Changes to a nanobody against a Sel1 repeat protein

The target is a Sel1 repeat family protein from Gloeobacterales cyanobacterium ES-bin-313.

Target sequence: MSALREGIEAFEEGSFSAALVLLEPFALQGNAQAQCLLGNIYHLNLGGLGDPSKALFWYLSASQQGYSVATNNLAGLYLSGECGVEKDANRSKELYLKAREQGFIHA

Starting nanobody, numbered sequentially: QVQLVESGGGLVQPGGRLRLSCAASGFTLRKYSVQWYRQSPGTERELVAAINSKDGSTDYGDSVKGRFTISRDNAKTTVYLEMNSLKPEDTATYYCSAYRLFFLYWGRGTQVTVSS

The two are predicted to dock like this:
Amino acid sequence: MSALREGIEAFEEGSFSAALVLLEPFALQGNAQAQCLLGNIYHLNLGGLGDPSKALFWYLSASQQGYSVATNNLAGLYLSGECGVEKDANRSKELYLKAREQGFIHA
Amino acid sequence: QVQLVESGGGLVQPGGRLRLSCAASGFTLRKYSVQWYRQSPGTERELVAAINSKDGSTDYGDSVKGRFTISRDNAKTTVYLEMNSLKPEDTATYYCSAYRLFFLYWGRGTQVTVSS
Repeated sequence: MSALREGIEAFEEGSFSAALVLLEPFALQGNAQAQCLLGNIYHLNLGGLGDPSKALFWYLSASQQGYSVATNNLAGLYLSGECGVEKDANRSKELYLKAREQGFIHA
Repeated sequence: QVQLVESGGGLVQPGGRLRLSCAASGFTLRKYSVQWYRQSPGTERELVAAINSKDGSTDYGDSVKGRFTISRDNAKTTVYLEMNSLKPEDTATYYCSAYRLFFLYWGRGTQVTVSS
């Protein structure tokens, strides 16, 4: 079982401090799934670990790699003006379209 | 089209109670962890309550422990926040959020005002 898989399982179990420790090395190395999960931890304050600036940073990093779910989450930040971005409906719309072009499908 | 929809907000007197509901439109909450947050003007968004999708465990913010209860219906399609012994400090916009791994959804919020 890889450390990445262990980090994902920790996230699913709600062990967010463990998930952060396990996922961060992969996120730093460019793993878009790990980056998106760190974005979620920081955005939603999971495990009390919230950090709006880090949420934006990790969503941007994953989105720049073409990870469609992160692009969709980033679009949401611009729609509402969260995590340090100003509300921008046009940019939000562009990002939602980009997420679809990257293959985003609602789960 | 795909969204979370909150309901049940309103004006209530101190000591009163309200029940908030969170339901999905265009998808199902069955496998999602669901959280309630609140935000008053000039403050940061605060976690109020959470219910985990795998084991159903719950967590609460310190200021609401013992007064609020988060739960799911039997079909796991609706999540509730039972709010008892409401105080003026509970006045806020309440938002539900749902995640499953990478996927994340937010509702638009429902206003709760506690005032005499």

Every structure and binding outcome here comes from computation, not experiment.

Predicted affinity class for Phe102Tyr: unaltered. Either ring at this CDR3 position lies against target Gln33, Cys36, Leu37 and Val69, while the backbone hydrogen-bonds to target Asn40 and Asn73. Tyrosine loses contact with target Tyr67, and its hydroxyl finds no partner. The starting design remains the reference.

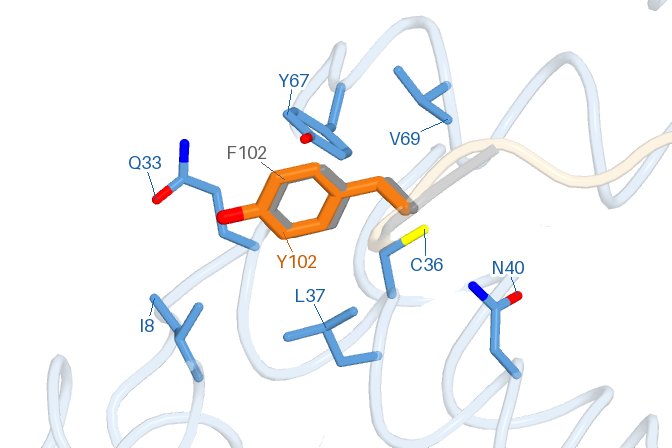
Phe102Tyr near target Gln33, Cys36, Leu37 and Val69, with the old side chain gray, the new one orange and target residues blue. Each close-up shows one of several predicted models, with close polar atoms joined by dashes; only those that persist from model to model count as bonds in the text.

Asp55Asn is a predicted gain for binding. The CDR2 aspartate has no stable contact, whereas asparagine hydrogen-bonds to the backbone of target Glu13. Binder Asn52 gains a bond to the backbone of target Glu12, and binder Lys54 a salt bridge to Glu13. Removing a negative charge plausibly lets the loop settle against these glutamates. This variant becomes the reference.

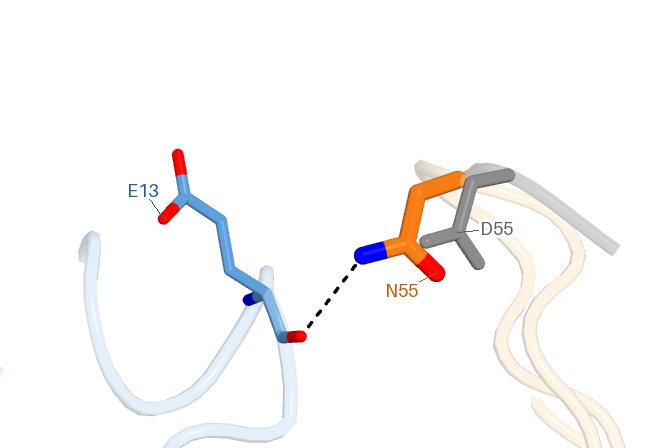
Asp55Asn beside target Glu13.

Introduced into the reference, Leu101Phe produces a large loss in predicted binding. This CDR3 leucine rests on target Glu12, with a backbone hydrogen bond to target Asn40. Phenylalanine adds contact with target Ile8 but loses that bond, and its ring may be too bulky here.

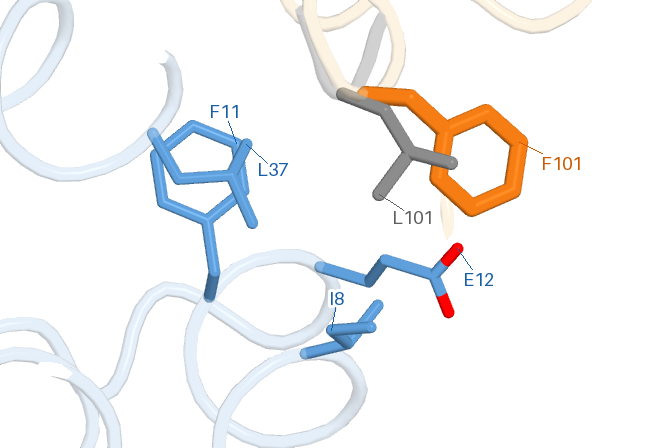
Leu101Phe among target Ile8, Phe11, Glu12 and Leu37.

Predicted affinity is unaltered by Arg30Ser. Neither residue at this CDR1 position holds a lasting contact with the target, which probably explains the tolerance. The change is not kept.

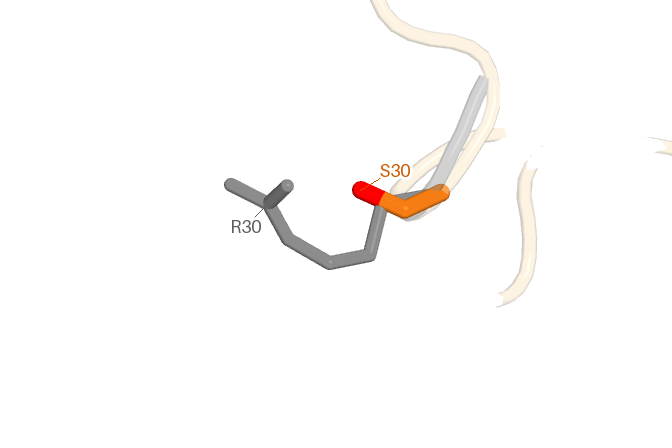
Arg30Ser, with no target residue close enough to draw.

Tyr99Trp is a loss for modelled binding. Tryptophan keeps this CDR3 position's hydrophobic contacts with target Phe11, Leu44 and Leu46 and adds Phe16. However, binder Trp106 trades target Leu44 for Gly76 and Leu77, the salt bridge to target Glu13 breaks, and binder Tyr105 loses its bond to the backbone of target Ala107. The larger ring seems to unsettle the wider interface.

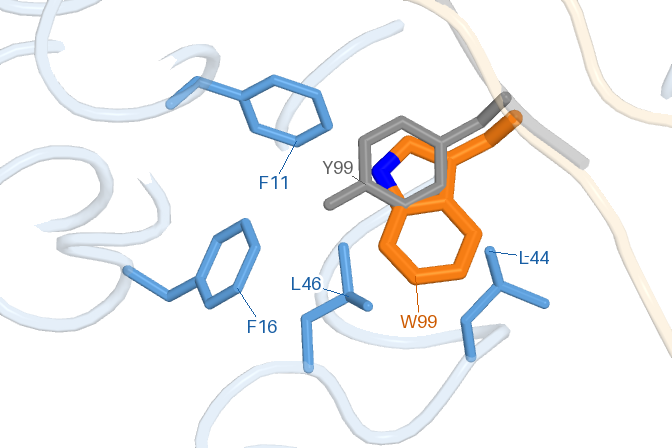
Tyr99Trp against target Phe11, Phe16, Leu44 and Leu46.

Placed in the reference, Phe103Leu lowers predicted binding. The CDR3 phenylalanine spans target Val69, Phe104 and Ala107, while leucine keeps only the last two. Hydrophobicity without enough reach appears insufficient.

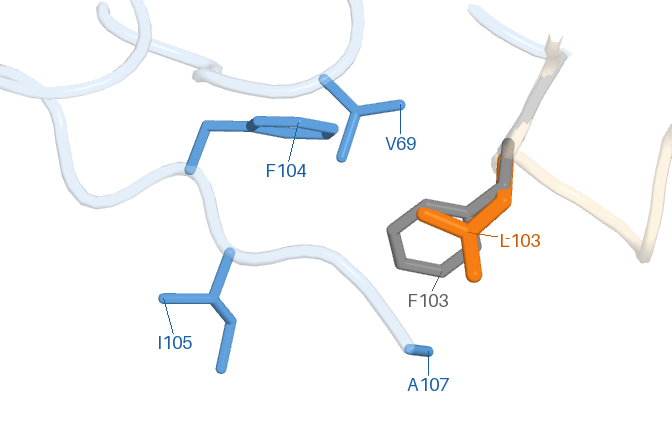
Phe103Leu near target Val69, Phe104, Ile105 and Ala107.

Predicted affinity class for Phe103Asn: compromised. Asparagine only grazes target Val69, Ile105, His106 and Ala107, and is probably too short to replace the ring. Binder Leu101 picks up contacts with target Ile8, Phe11 and Leu37, but they do not make up the difference.

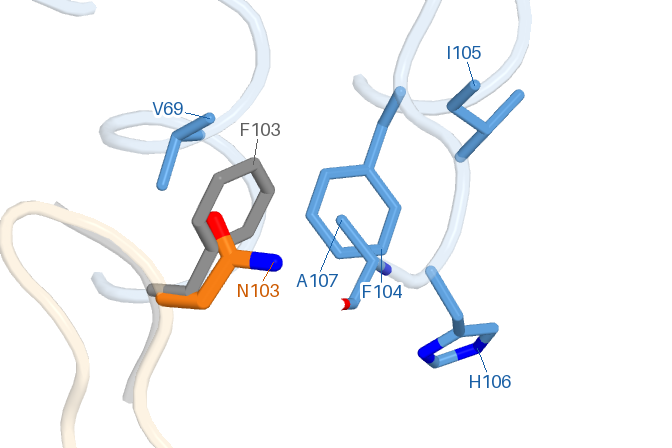
Phe103Asn near target Val69 and Phe104 through Ala107.

Lys54Arg + Tyr99Ile is a computed loss for binding. Arginine adds target Glu9 to the salt bridges with Glu12 and Glu13. Isoleucine gives up target Leu46 and touches Asn40, while binder Leu104 and Trp106 lose target Asn73 and His43, respectively. Poorer packing could be responsible, though this variant cannot separate the two changes.

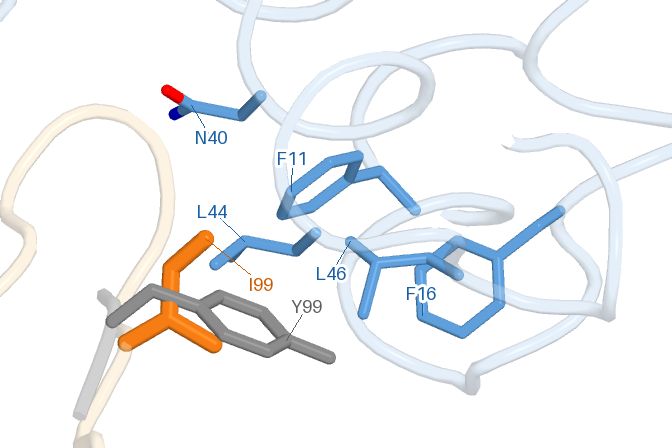
Tyr99Ile among target Phe11, Phe16, Asn40, Leu44 and Leu46.

Introduced into the reference, Tyr32Trp + Phe103Tyr produces a gain in predicted binding. In CDR1, tryptophan sits against target Ala107, which the old tyrosine only brushes. Binder Tyr103 preserves the ring contacts with target Val69, Phe104 and Ala107. Fuller coverage of the target chain's end may help, but neither change can be credited alone. Both join Asn55 in the reference.

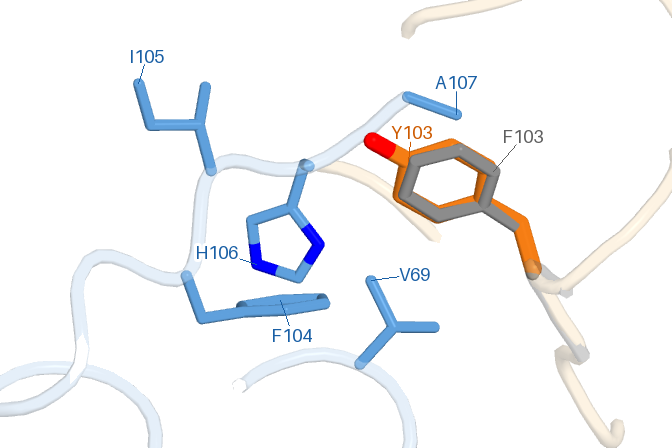
Phe103Tyr beside target Val69 and Phe104 through Ala107.

Predicted affinity is severely compromised by Leu101Pro + Phe102Arg. The binder cannot be placed reliably, so there are no new contacts to interpret. Proline removes a backbone NH and constrains a segment that bonds to target Asn40 and Asn73, while arginine brings charge to a largely nonpolar patch. Either could be harmful.

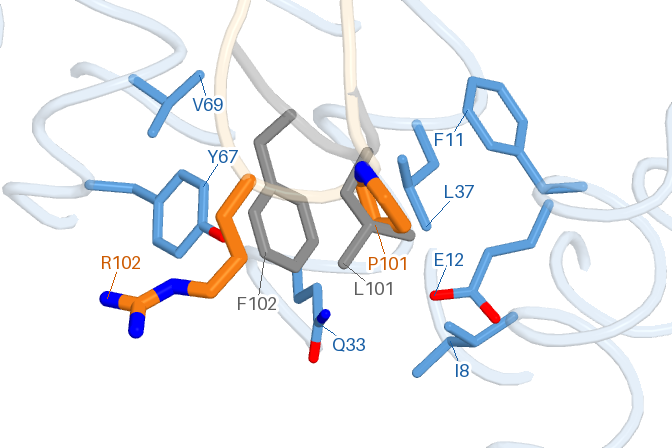
Leu101Pro + Phe102Arg with target Ile8, Glu12, Leu37 and Val69.

Asn52Arg is binding-neutral in the prediction. Arginine skims target Gly14 and Phe16, and the CDR2 hydrogen bonds to the backbones of target Glu12 and Glu13 disappear. The contacts do not explain why this costs nothing, but those bonds seem dispensable. The reference keeps Asn52.

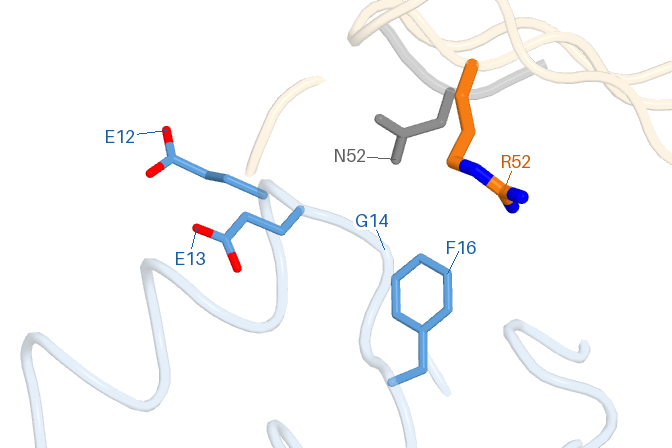
Asn52Arg near target Glu12, Glu13, Gly14 and Phe16.

Added to the reference, Lys54Arg + Tyr105Asn produces no net change in computed binding. Arginine forms salt bridges with target Glu9, Glu12 and Glu13, while the CDR3 asparagine loses tyrosine's hydrogen bonds to target His106 and Ala107. The effects may cancel, or both may be small. Neither change is carried forward.

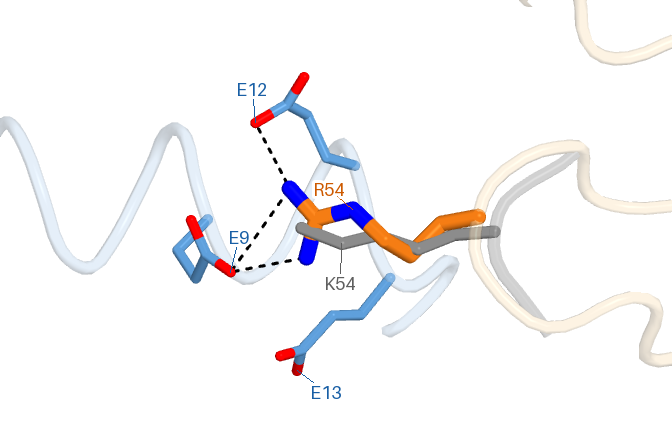
Lys54Arg facing target Glu9, Glu12 and Glu13.

Predicted affinity class for Phe102His + Tyr105Pro: severely compromised. The binder shifts on the target. Its His102 lies against target Val69 and Phe104, without the backbone bonds to Asn40 and Asn73, and its Pro105 loses the bonds to target His106 and Ala107. Binder Trp32 also leaves Ala107. Proline may distort CDR3, though histidine could contribute.

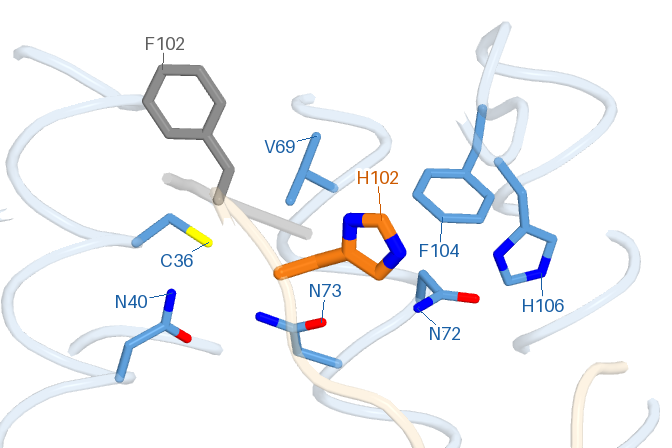
Phe102His with target Asn40, Val69, Asn73 and Phe104.

Leu101Ala is a predicted loss for binding. The backbone still bonds to target Asn40 and adds a bond to Glu12, but leucine's packing against that glutamate is gone. Taken with the phenylalanine result, this suggests a site suited to a medium-sized side chain.

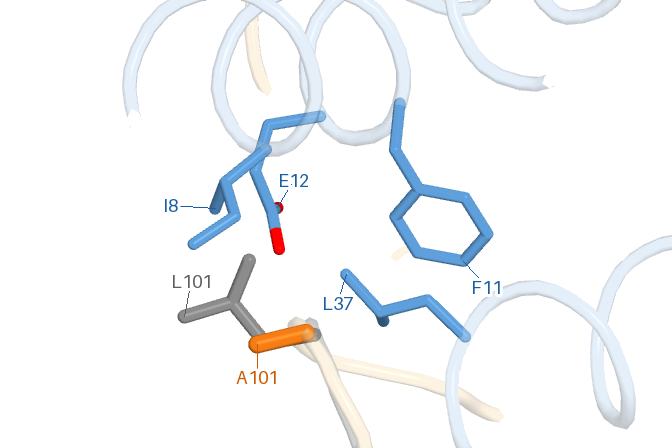
Leu101Ala among target Ile8, Phe11, Glu12 and Leu37.

Introduced into the reference, Leu104Asp produces a large loss in modelled binding. This CDR3 leucine rests against target Leu44, and with aspartate no trustworthy bound arrangement emerges. The likely cause is the cost of burying a carboxylate against a hydrophobic surface.

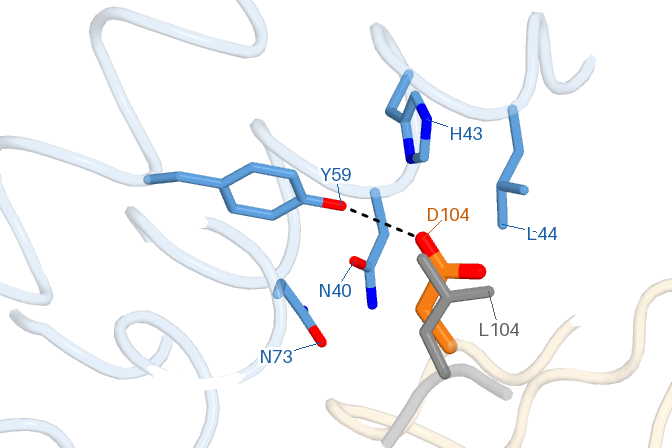
Leu104Asp with target Asn40, His43, Leu44, Tyr59 and Asn73.

Predicted affinity for Leu101Phe, now alongside binder Trp32 and Tyr103, is again severely compromised. The ring touches target Ile8 and Glu12, and the backbone bond switches from target Asn40 to Glu12. The repeat suggests a local misfit that the other changes do not relieve.

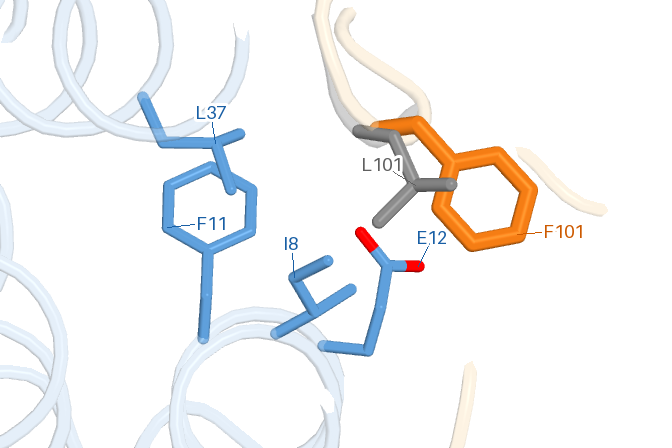
Leu101Phe beside target Ile8, Phe11, Glu12 and Leu37.

Tyr103Arg is predicted to be binding-neutral. Ring packing on target Val69, Phe104 and Ala107 gives way to a hydrogen bond with the backbone of target Ile105, and binder Phe27 meets Ala107. Unlike leucine or asparagine, arginine may be long enough to find a compensating interaction. The reference keeps Tyr103.

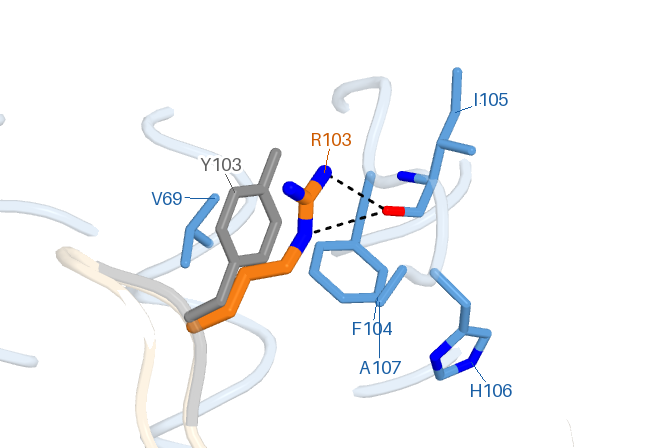
Tyr103Arg near target Val69 and Phe104 through Ala107.

Made in the reference, the reversal Asn55Asp produces a loss in predicted binding. Both CDR2 hydrogen bonds to the backbones of target Glu12 and Glu13 vanish. Since Asn52Arg loses the same bonds without penalty, charge repulsion is the likelier explanation.

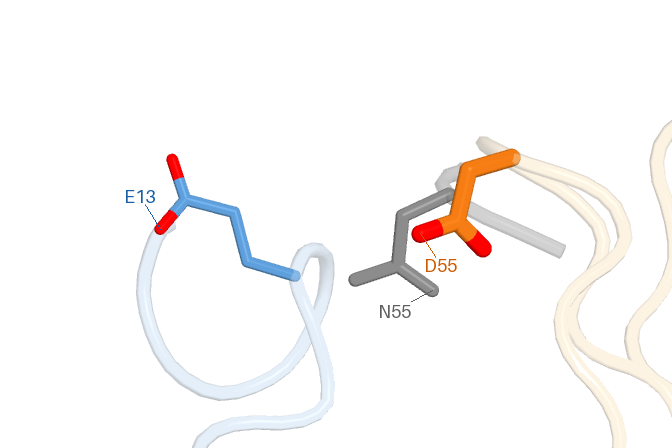
Asn55Asp beside target Glu13.

Predicted affinity class for Phe102Gly: improved. Glycine gives up all the ring's packing but retains the backbone bonds to target Asn40 and Asn73. Binder Leu101 loses its own bond to Asn40, and binder Trp106 leaves target His43. These losses do not explain a gain, though glycine may relieve strain in the loop. This variant becomes the reference.

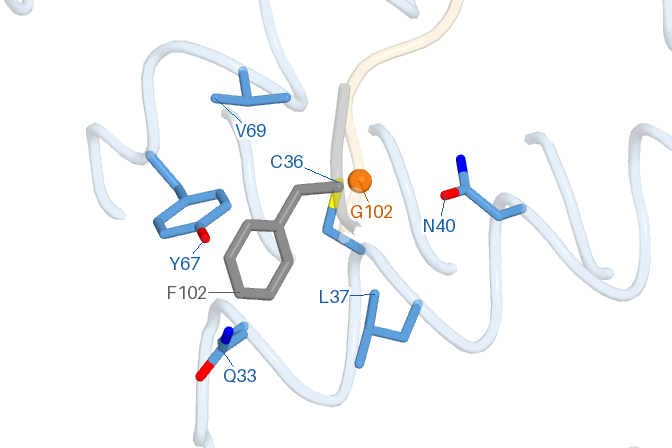
Phe102Gly near target Gln33, Cys36, Leu37, Asn40, Tyr67 and Val69.

The best design overall is Tyr32Trp + Asp55Asn + Phe102Gly + Phe103Tyr. It is predicted to bind far better than the start, with a confidently modelled interface.

Final sequence: QVQLVESGGGLVQPGGRLRLSCAASGFTLRKWSVQWYRQSPGTERELVAAINSKNGSTDYGDSVKGRFTISRDNAKTTVYLEMNSLKPEDTATYYCSAYRLGYLYWGRGTQVTVSS

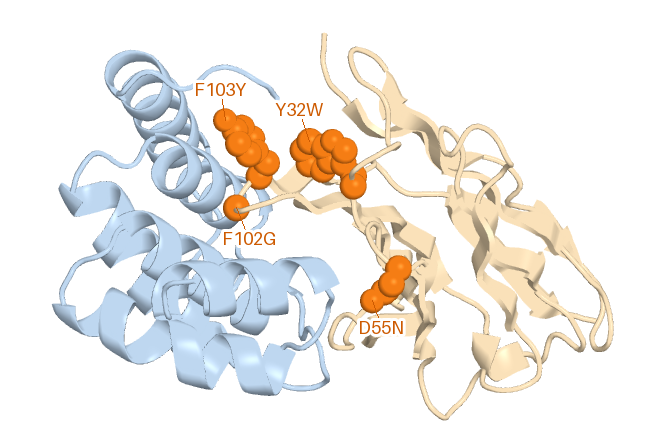
The final complex, with the target pale blue, the binder pale orange and side chains that differ from the start as orange spheres.

The predictions favor an interface carried mainly by CDR3. Binder Tyr99 covers target Phe11, Leu44 and Leu46, binder Leu101 fits against target Glu12, and binder Leu104 joins framework Tyr37 and Trp106 around target Leu44. At binder position 102, backbone bonding to target Asn40 and Asn73 seems to matter more than a ring, and glycine does best. Binder position 103 wants a large side chain, either aromatic or arginine, with tyrosine favored in combination with Trp32. CDR2 faces target glutamates and does well with neutral Asn55 beside a basic residue at 54.

On the binder, the predictions argue against aspartate at 55 or 104, tryptophan at 99, phenylalanine or alanine at 101, and leucine or asparagine at 103. Isoleucine at 99, arginine or histidine at 102, and proline at 101 or 105 are also suspect, although each appears only alongside another change.